# Side-chain changes in a minibinder against Deinococcus GreA

## The starting design

The starting design is a minibinder of 63 residues in three helices, modelled with its first helix lying across the transcription elongation factor GreA from Deinococcus.

Target sequence: MTHKIELTREGFTRLQQNLEREYQRLEEARRVVQEQMHANENESMGLADAQRELVSIQDRIADIEETLAQAVLIEHKEGDGAGPARLGSVVTLLDEATGRELKLQLVSPPEASATPGQVPRVSTESPVGRALLGRTPGEIFEVDLGKRRPTYRVVSITA

Starting binder sequence: MSPDTRQQIENHVAILLLYLKAGDLEGIEEFRRKFERFLREQFSDEEADRILAEAMRSVPASN

The two are predicted to dock like this:
Amino acid sequence: MTHKIELTREGFTRLQQNLEREYQRLEEARRVVQEQMHANENESMGLADAQRELVSIQDRIADIEETLAQAVLIEHKEGDGAGPARLGSVVTLLDEATGRELKLQLVSPPEASATPGQVPRVSTESPVGRALLGRTPGEIFEVDLGKRRPTYRVVSITA
Amino acid sequence: MSPDTRQQIENHVAILLLYLKAGDLEGIEEFRRKFERFLREQFSDEEADRILAEAMRSVPASN
């Protein structure tokens, strides 16, 4: 049974890099297990810990393998960057009044309450998220934050 | 062959090449069986064998 998983070209490349990193970790983990088995005739927590780490890495590798194997690359229709901002997009905004740049990721409401990633996560249901959905690079829009109504320009959209 | 299936075949080859780069012969053989299974789900045994053989030529540790 084969499912397809749609990924951007950037997402596919990132997963390939992740698989390479996990495989380097796997290689080291295998070496540690071998060293614990070879050097230790007495039972120790070192071997058990090494085996748990190996299994954990193997599980992560299997998940990445499956995703990459089933991936179908989606294409962007317009613009030099990504298409319209959507769930999962990483967006760079320029505050037109201050000149400051903001980088954020659009996520679903459950993901907004999860552990933060590399960039701030913003719910698609928040004022900024709702205003940002469907925007393309170069667009200018205003967000109603109650006391303030900042104006942002979409600088870039990735992922 | 559909464009989606062609992409998925290329993805399997890319994973095999990653394992070759890592020097993991056990990983190559294990994933090769997964790739073969995928092909036999999509193609006749004759076509699956042909595709697998061609893909393994791209992986120097094979043949």

All structures here are computed, and every effect on binding is a judgement drawn from a model's assessment of the interface, not a measurement.

At the beginning of the first helix, binder D4 forms a salt bridge with target K4 and rests against target V72, while binder Q7 lies on target L73. Binder Q8 hydrogen-bonds to the backbone of target Q70, and binder N11 to that of target L68 and A71. Further along, binder H12, I15, L18, Y19 and A22 meet the target's helices. Binder D24, in the following loop, pairs with target R30, and the second helix reaches target E65 and T2.

Each round alters the current lead, meaning the best design so far. Residues belong to the binder unless identified as the target's.

## Round 1: E to A at position 46, S to A at position 58

Together, E to A at position 46 and S to A at position 58 are predicted to be neutral. Both sites lie in the third helix and have no lasting contact with the target before or after, which probably explains why shortening them matters little. The starting design remains the current lead.

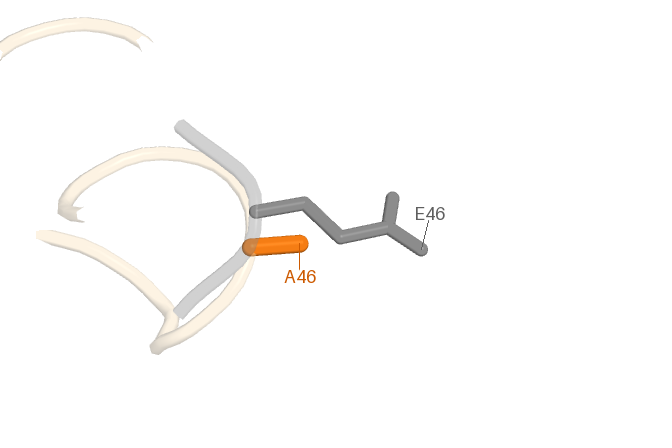
E to A at position 46, with the old side chain in gray and the new one in orange; target residues, blue in close-ups, are too distant to appear here. Throughout, dashed lines are the polar contacts of just the one model drawn; a bond that most other predictions lack is treated as absent in the text.

## Round 2: Q to I at position 7, N to Y at position 11

Changing Q to I at position 7 and N to Y at position 11 is predicted to be strongly deleterious. In the current lead, Q7 rests on target L73, and N11 fits against target F12 and A69 while bonding to the target backbone. The variant cannot be placed reliably, so its contacts are unknown. A tyrosine ring may be too large for the space of a small amide, though either change could be responsible.

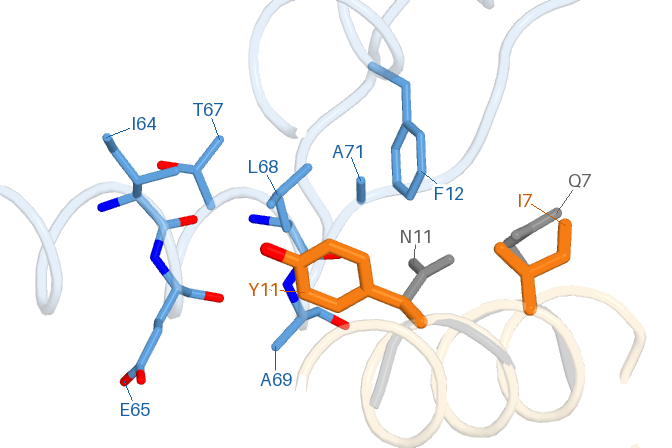
N to Y at position 11 and Q to I at position 7, laid onto the earlier pose beside target F12, L68, A69 and A71.

## Round 3: Q to N at position 7, Q to T at position 42

A strongly deleterious effect is predicted for Q to N at position 7 with Q to T at position 42. No dependable binding arrangement emerges. Both replacements are polar but shorter than glutamine, so they may fall short of the former partners: target L73 for Q7, and target T2, to which Q42 hydrogen-bonds from the second helix.

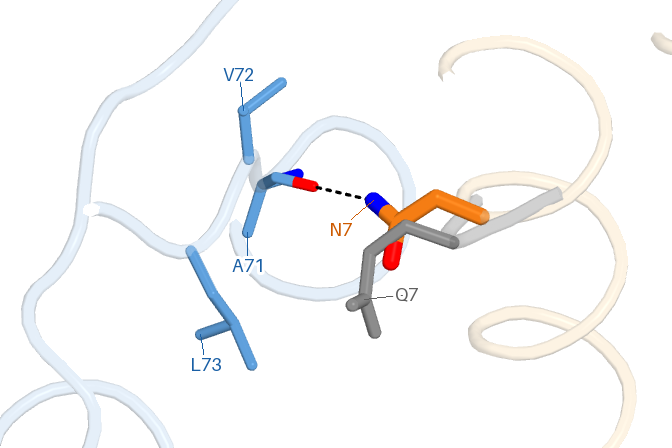
Q to N at position 7, with target A71, V72 and L73.

## Round 4: Q to R at position 7, E to L at position 26

The pairing of Q to R at position 7 and E to L at position 26 is predicted to be highly deleterious, and the binder's placement becomes uncertain. E26, in the second helix, has no stable target partner in the current lead. Suspicion therefore falls on a long, charged arginine beside the nonpolar target L73, although an effect of leucine on the binder itself cannot be excluded.

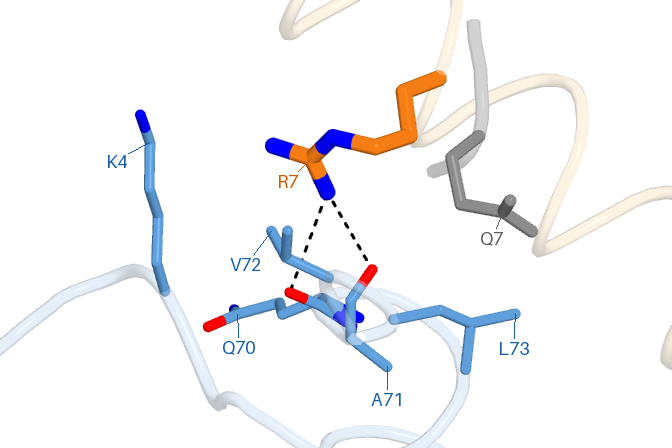
Q to R at position 7, near target K4 and Q70 through L73.

## Round 5: Y to W at position 19, E to A at position 46

Changing Y to W at position 19 and E to A at position 46 is predicted to be strongly beneficial. Y19, late in the first helix, lies against target Y23 and E65 and hydrogen-bonds to the latter. W19 keeps that bond, adds one to target Y23, and packs against target Y23 and L26. The larger indole seems to suit this patch by covering more nonpolar surface while still offering a hydrogen-bond donor.

Nearby, L18 gains contact with target Q16 and K21 with target E20, while D24 lets go of target Y23. Position 46 stays away from the target, and its alanine is part of the neutral pair in round 1, so tryptophan is the likely source of the gain. Both changes enter the current lead.

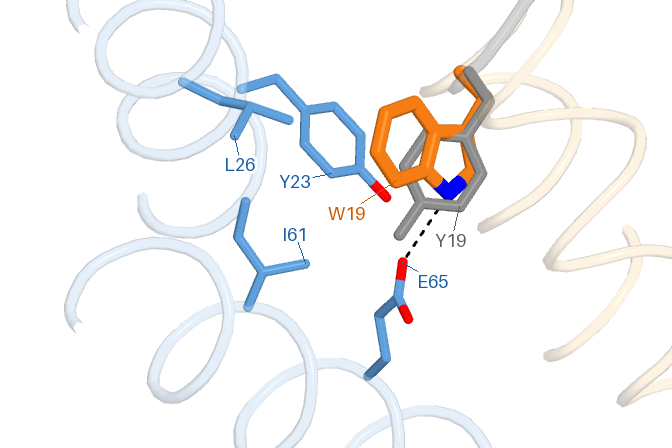
Y to W at position 19, among target Y23, L26, I61 and E65.

## Round 6: D to L at position 4, Q to M at position 7

D to L at position 4, combined with Q to M at position 7, is predicted to be severely deleterious. L4 still touches target K4 but cannot form a salt bridge, and it no longer meets target V72. M7 settles on target V72 where Q7 meets target L73, and N11 loses its packing against target L68. Added hydrophobicity apparently does not replace the charge pairing and fit at this end of the helix.

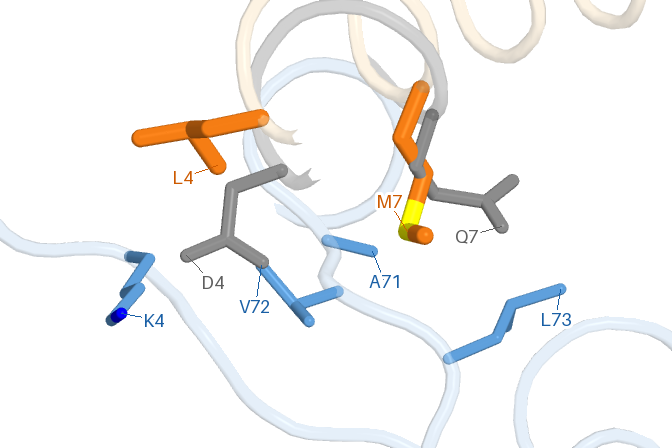
Q to M at position 7 and D to L at position 4, with target K4, A71, V72 and L73.

## Round 7: N to V at position 11, D to I at position 24

For N to V at position 11 with D to I at position 24, the prediction is strongly deleterious. The complex is too uncertain for contacts to be read. Chemically, valine lacks the amide with which N11 bonds to the backbone of target L68 and A71, and isoleucine cannot continue the salt bridge from D24 to target R30.

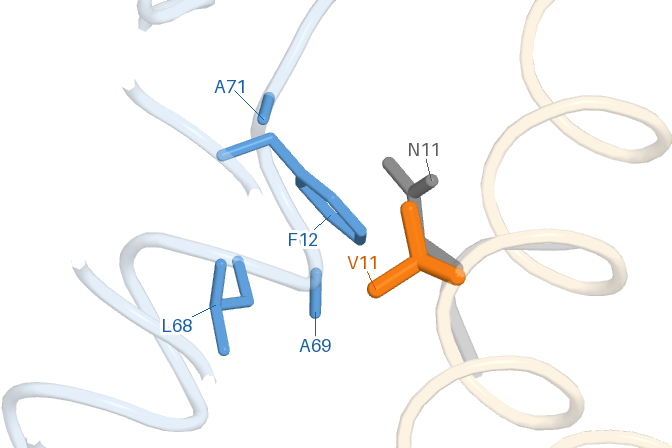
N to V at position 11, beside target F12, L68, A69 and A71.

## Round 8: I to A at position 15, F to Q at position 31

Making I to A at position 15 together with F to Q at position 31 is predicted to be highly deleterious, leaving no trustworthy model of the complex. I15 sits mid-interface against target E65, L68 and A69, and F31 reaches target E65 from the second helix. Removing so much nonpolar bulk may hollow out the interface or loosen the binder's own packing.

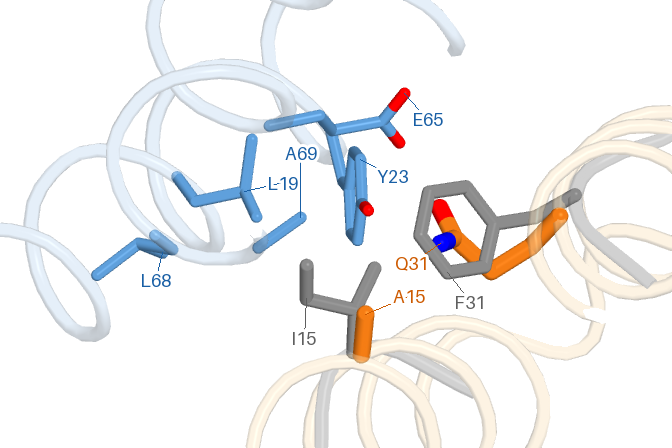
I to A at position 15 and F to Q at position 31, superimposed on the earlier pose with target L19, Y23, E65, L68 and A69.

## Round 9: H to L at position 12, W to M at position 19

The changes H to L at position 12 and W to M at position 19 are predicted to be strongly deleterious. The binder finds no convincing position on the target. A flexible methionine is unlikely to reproduce the hydrogen bonds of W19 or its broad contact with target Y23 and L26. Replacing H12, which rests on target A69, may also contribute.

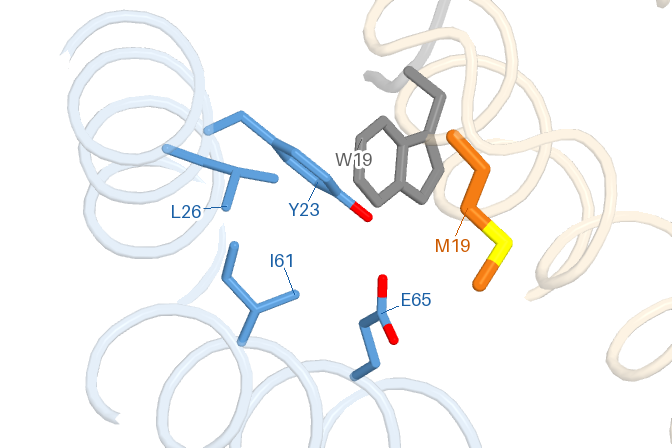
W to M at position 19, with target Y23, L26, I61 and E65.

## Round 10: K to N at position 21, A to M at position 22

A deleterious effect is predicted for K to N at position 21 with A to M at position 22. At the end of the first helix, N21 gives up the salt bridge and packing that K21 has with target E20. M22 touches target E20 as well as target Y23, but L18 loses target Y23, and W19 loses both its bond to that residue and its contact with target L26.

New contacts, from Q8 to target Q70, W19 to target I61 and D24 to target Y23, do not appear to compensate. The cost could come from the lost charge, crowding around the tyrosine, or both.

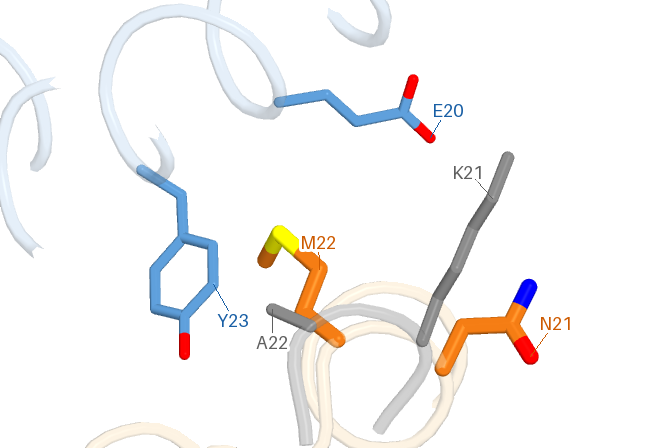
A to M at position 22 and K to N at position 21, next to target E20 and Y23.

## Round 11: Q to S at position 8, N to V at position 11

Q to S at position 8 and N to V at position 11 are jointly predicted to be severely deleterious. The binder sits differently: S8 has no persistent partner, and V11 lies on target Y23, away from the site N11 occupies. The original amides both bond to the target backbone, so the shift suggests that these bonds help hold the helix in register.

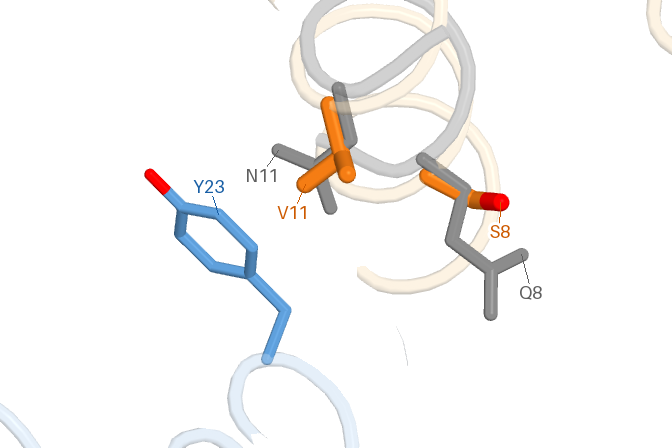
N to V at position 11 and Q to S at position 8, with the old binder laid onto the new pose and target Y23 drawn.

## Round 12: Q to K at position 7, N to M at position 11

Introducing Q to K at position 7 and N to M at position 11 is predicted to be strongly deleterious. With no reliable arrangement to inspect, the explanation rests on chemistry. Lysine would bring a charge toward target L73, and methionine, though able to pack near target F12, cannot donate the side-chain hydrogen bonds that asparagine can.

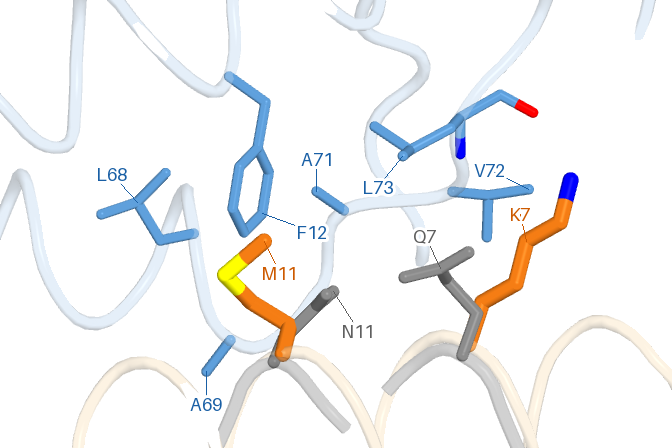
N to M at position 11 and Q to K at position 7, overlaid on the earlier pose with target F12, L68, A69 and A71 through L73.

## Round 13: N to D at position 11, D to E at position 24

The prediction for N to D at position 11 with D to E at position 24 is highly deleterious, and the binding mode is unresolved. E24 keeps the charge that pairs with target R30, though on a longer side chain. D11 keeps nearly the shape of asparagine but exchanges a hydrogen-bond donor for a negative charge, plausibly a poor match for the backbone carbonyls of target L68 and A71.

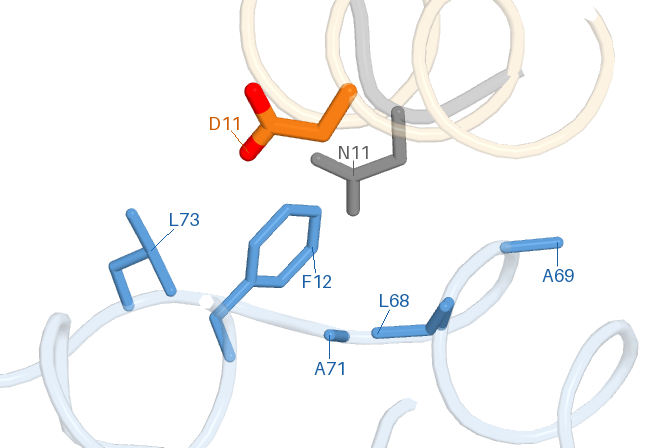
N to D at position 11, placed on the earlier pose among target F12, L68, A69, A71 and L73.

## Round 14: D to S at position 24, A to G at position 55

Together, D to S at position 24 and A to G at position 55 are predicted to be beneficial. In the loop, the salt bridge from D24 to target R30 gives way to a glancing contact between S24 and target E27. Position 55, in the third helix, has no sustained target contact in either form. These contacts do not explain the gain, and neither change can be credited alone. Both are carried into the current lead.

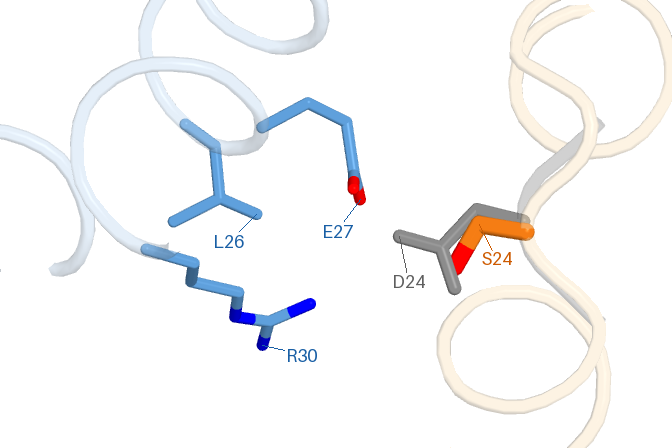
D to S at position 24, near target L26, E27 and R30.

## Round 15: L to Q at position 18, W to F at position 19

Changing L to Q at position 18 and W to F at position 19 is predicted to be strongly deleterious. L18 lies on target L19 and Y23, whereas Q18 turns to target Q16 and bonds to its backbone. F19 still meets target Y23 but lacks the hydrogen bonds of tryptophan and its reach to target L26. I15 also parts from target L19 and E65, and K21 stops packing against target E20, suggesting that this whole stretch sits less snugly.

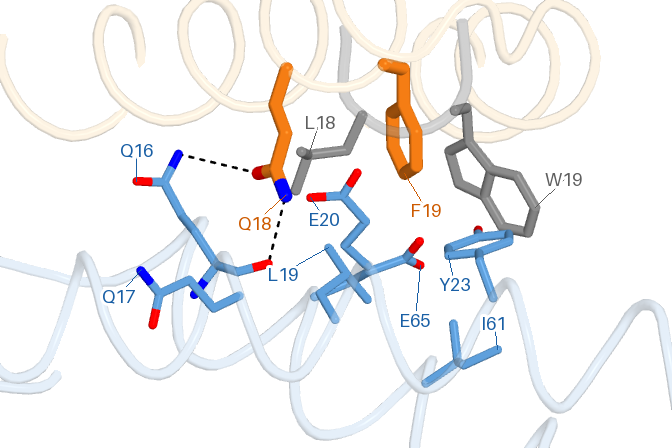
L to Q at position 18 and W to F at position 19, with target Q16, L19, E20, Y23 and E65.

## Round 16: A to G at position 14, I to L at position 28

A neutral result is predicted for A to G at position 14 with I to L at position 28. A14 only grazes target Q16, and neither G14 nor either residue at position 28 engages the target consistently. I15 loses contact with target L68 at no evident cost. The current lead is kept without these changes.

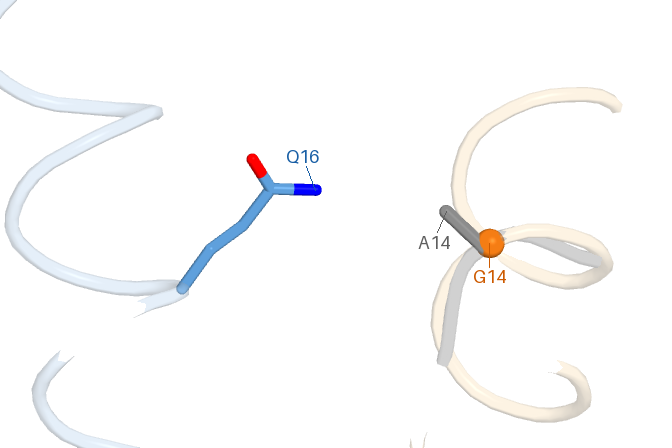
A to G at position 14, beside target Q16.

## Round 17: Q to D at position 8, A to G at position 14

Q to D at position 8, alongside A to G at position 14, is predicted to be severely deleterious. In the current lead, Q8 bonds to the backbone of target H3 and Q70. D8 instead forms a salt bridge with target K4, while D4 loses both that partner and target V72. I15 also leaves target L19, and L18 gains target E20.

Since G14, again without a target partner, is tolerated in round 16, aspartate is the likelier cause. It seems to abandon the backbone bonds and compete with D4 for the same lysine.

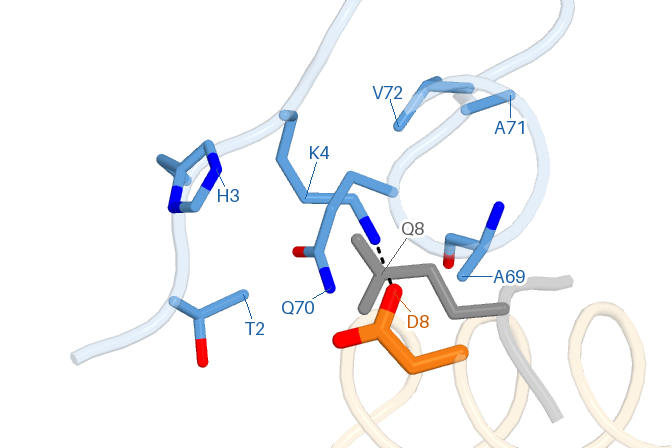
Q to D at position 8, with target T2 through K4 and A69 through V72.

## Round 18: D to E at position 4, I to K at position 15

The combination of D to E at position 4 and I to K at position 15 is predicted to be highly deleterious, with no credible placement of the binder. Glutamate preserves the charge that faces target K4. Lysine, however, would put a charge where I15 nestles against target L19, L68 and A69, which is probably costly even with target E65 nearby.

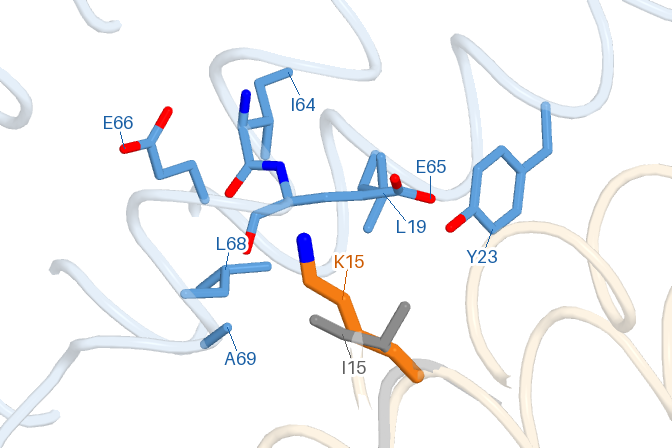
I to K at position 15, laid onto the earlier pose with target L19, Y23, E65, L68 and A69.

## Round 19: Q to I at position 7, Q to A at position 8

A strongly deleterious effect is predicted for Q to I at position 7 with Q to A at position 8. I7 merely brushes target A71 where Q7 rests on target L73, and A8 skims target A69 without the backbone bonds of Q8. D4 loses target V72, and L18 exchanges target L19 for target E20. The shorter, nonpolar pair appears unable to hold this end of the helix against the target.

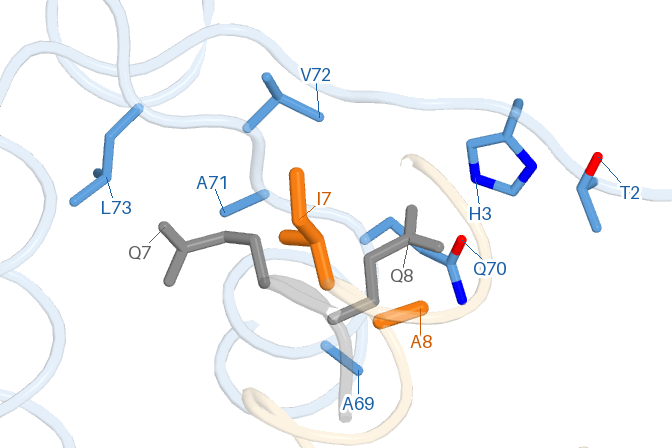
Q to A at position 8 and Q to I at position 7, with target T2, H3 and A69 through L73.

## The final design and what the target favors

The best design is the one from round 14, predicted to bind far better than the start. It carries Y to W at position 19, D to S at position 24, E to A at position 46 and A to G at position 55.

Final binder sequence: MSPDTRQQIENHVAILLLWLKAGSLEGIEEFRRKFERFLREQFSDAEADRILAEGMRSVPASN

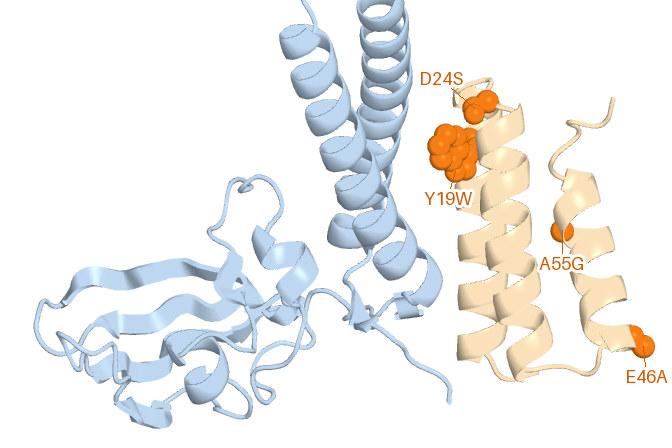
The whole final complex, with the target in pale blue, the binder in pale orange and side chains that differ from the start as orange spheres.

The predictions favor a first helix that begins with polar side chains: an acidic D4 for target K4, Q7 against target L73, and neutral amides at positions 8 and 11 to bond with the target backbone. Every variant altering position 7, 8 or 11 fares much worse, even with a similar residue, although each also carries another change.

Further along, they favor nonpolar bulk, with I15 and L18 covering the patch around target L19, Y23 and L68. Tryptophan at position 19, combining a broad ring with hydrogen bonding, is the best-supported improvement. Around this center, the final model has H12 on target A69, a small A22 on target Y23 and F31 on target E65, with salt bridges from K21, E26 and K34 to target E20, R30 and E65, respectively. The salt bridge from position 24 appears dispensable, and the tested third-helix sites tolerate small residues.

The predictions argue against losing the backbone-binding amides, placing a competing acid at position 8, shrinking or charging position 15, and trading L18 and W19 for more polar or smaller side chains.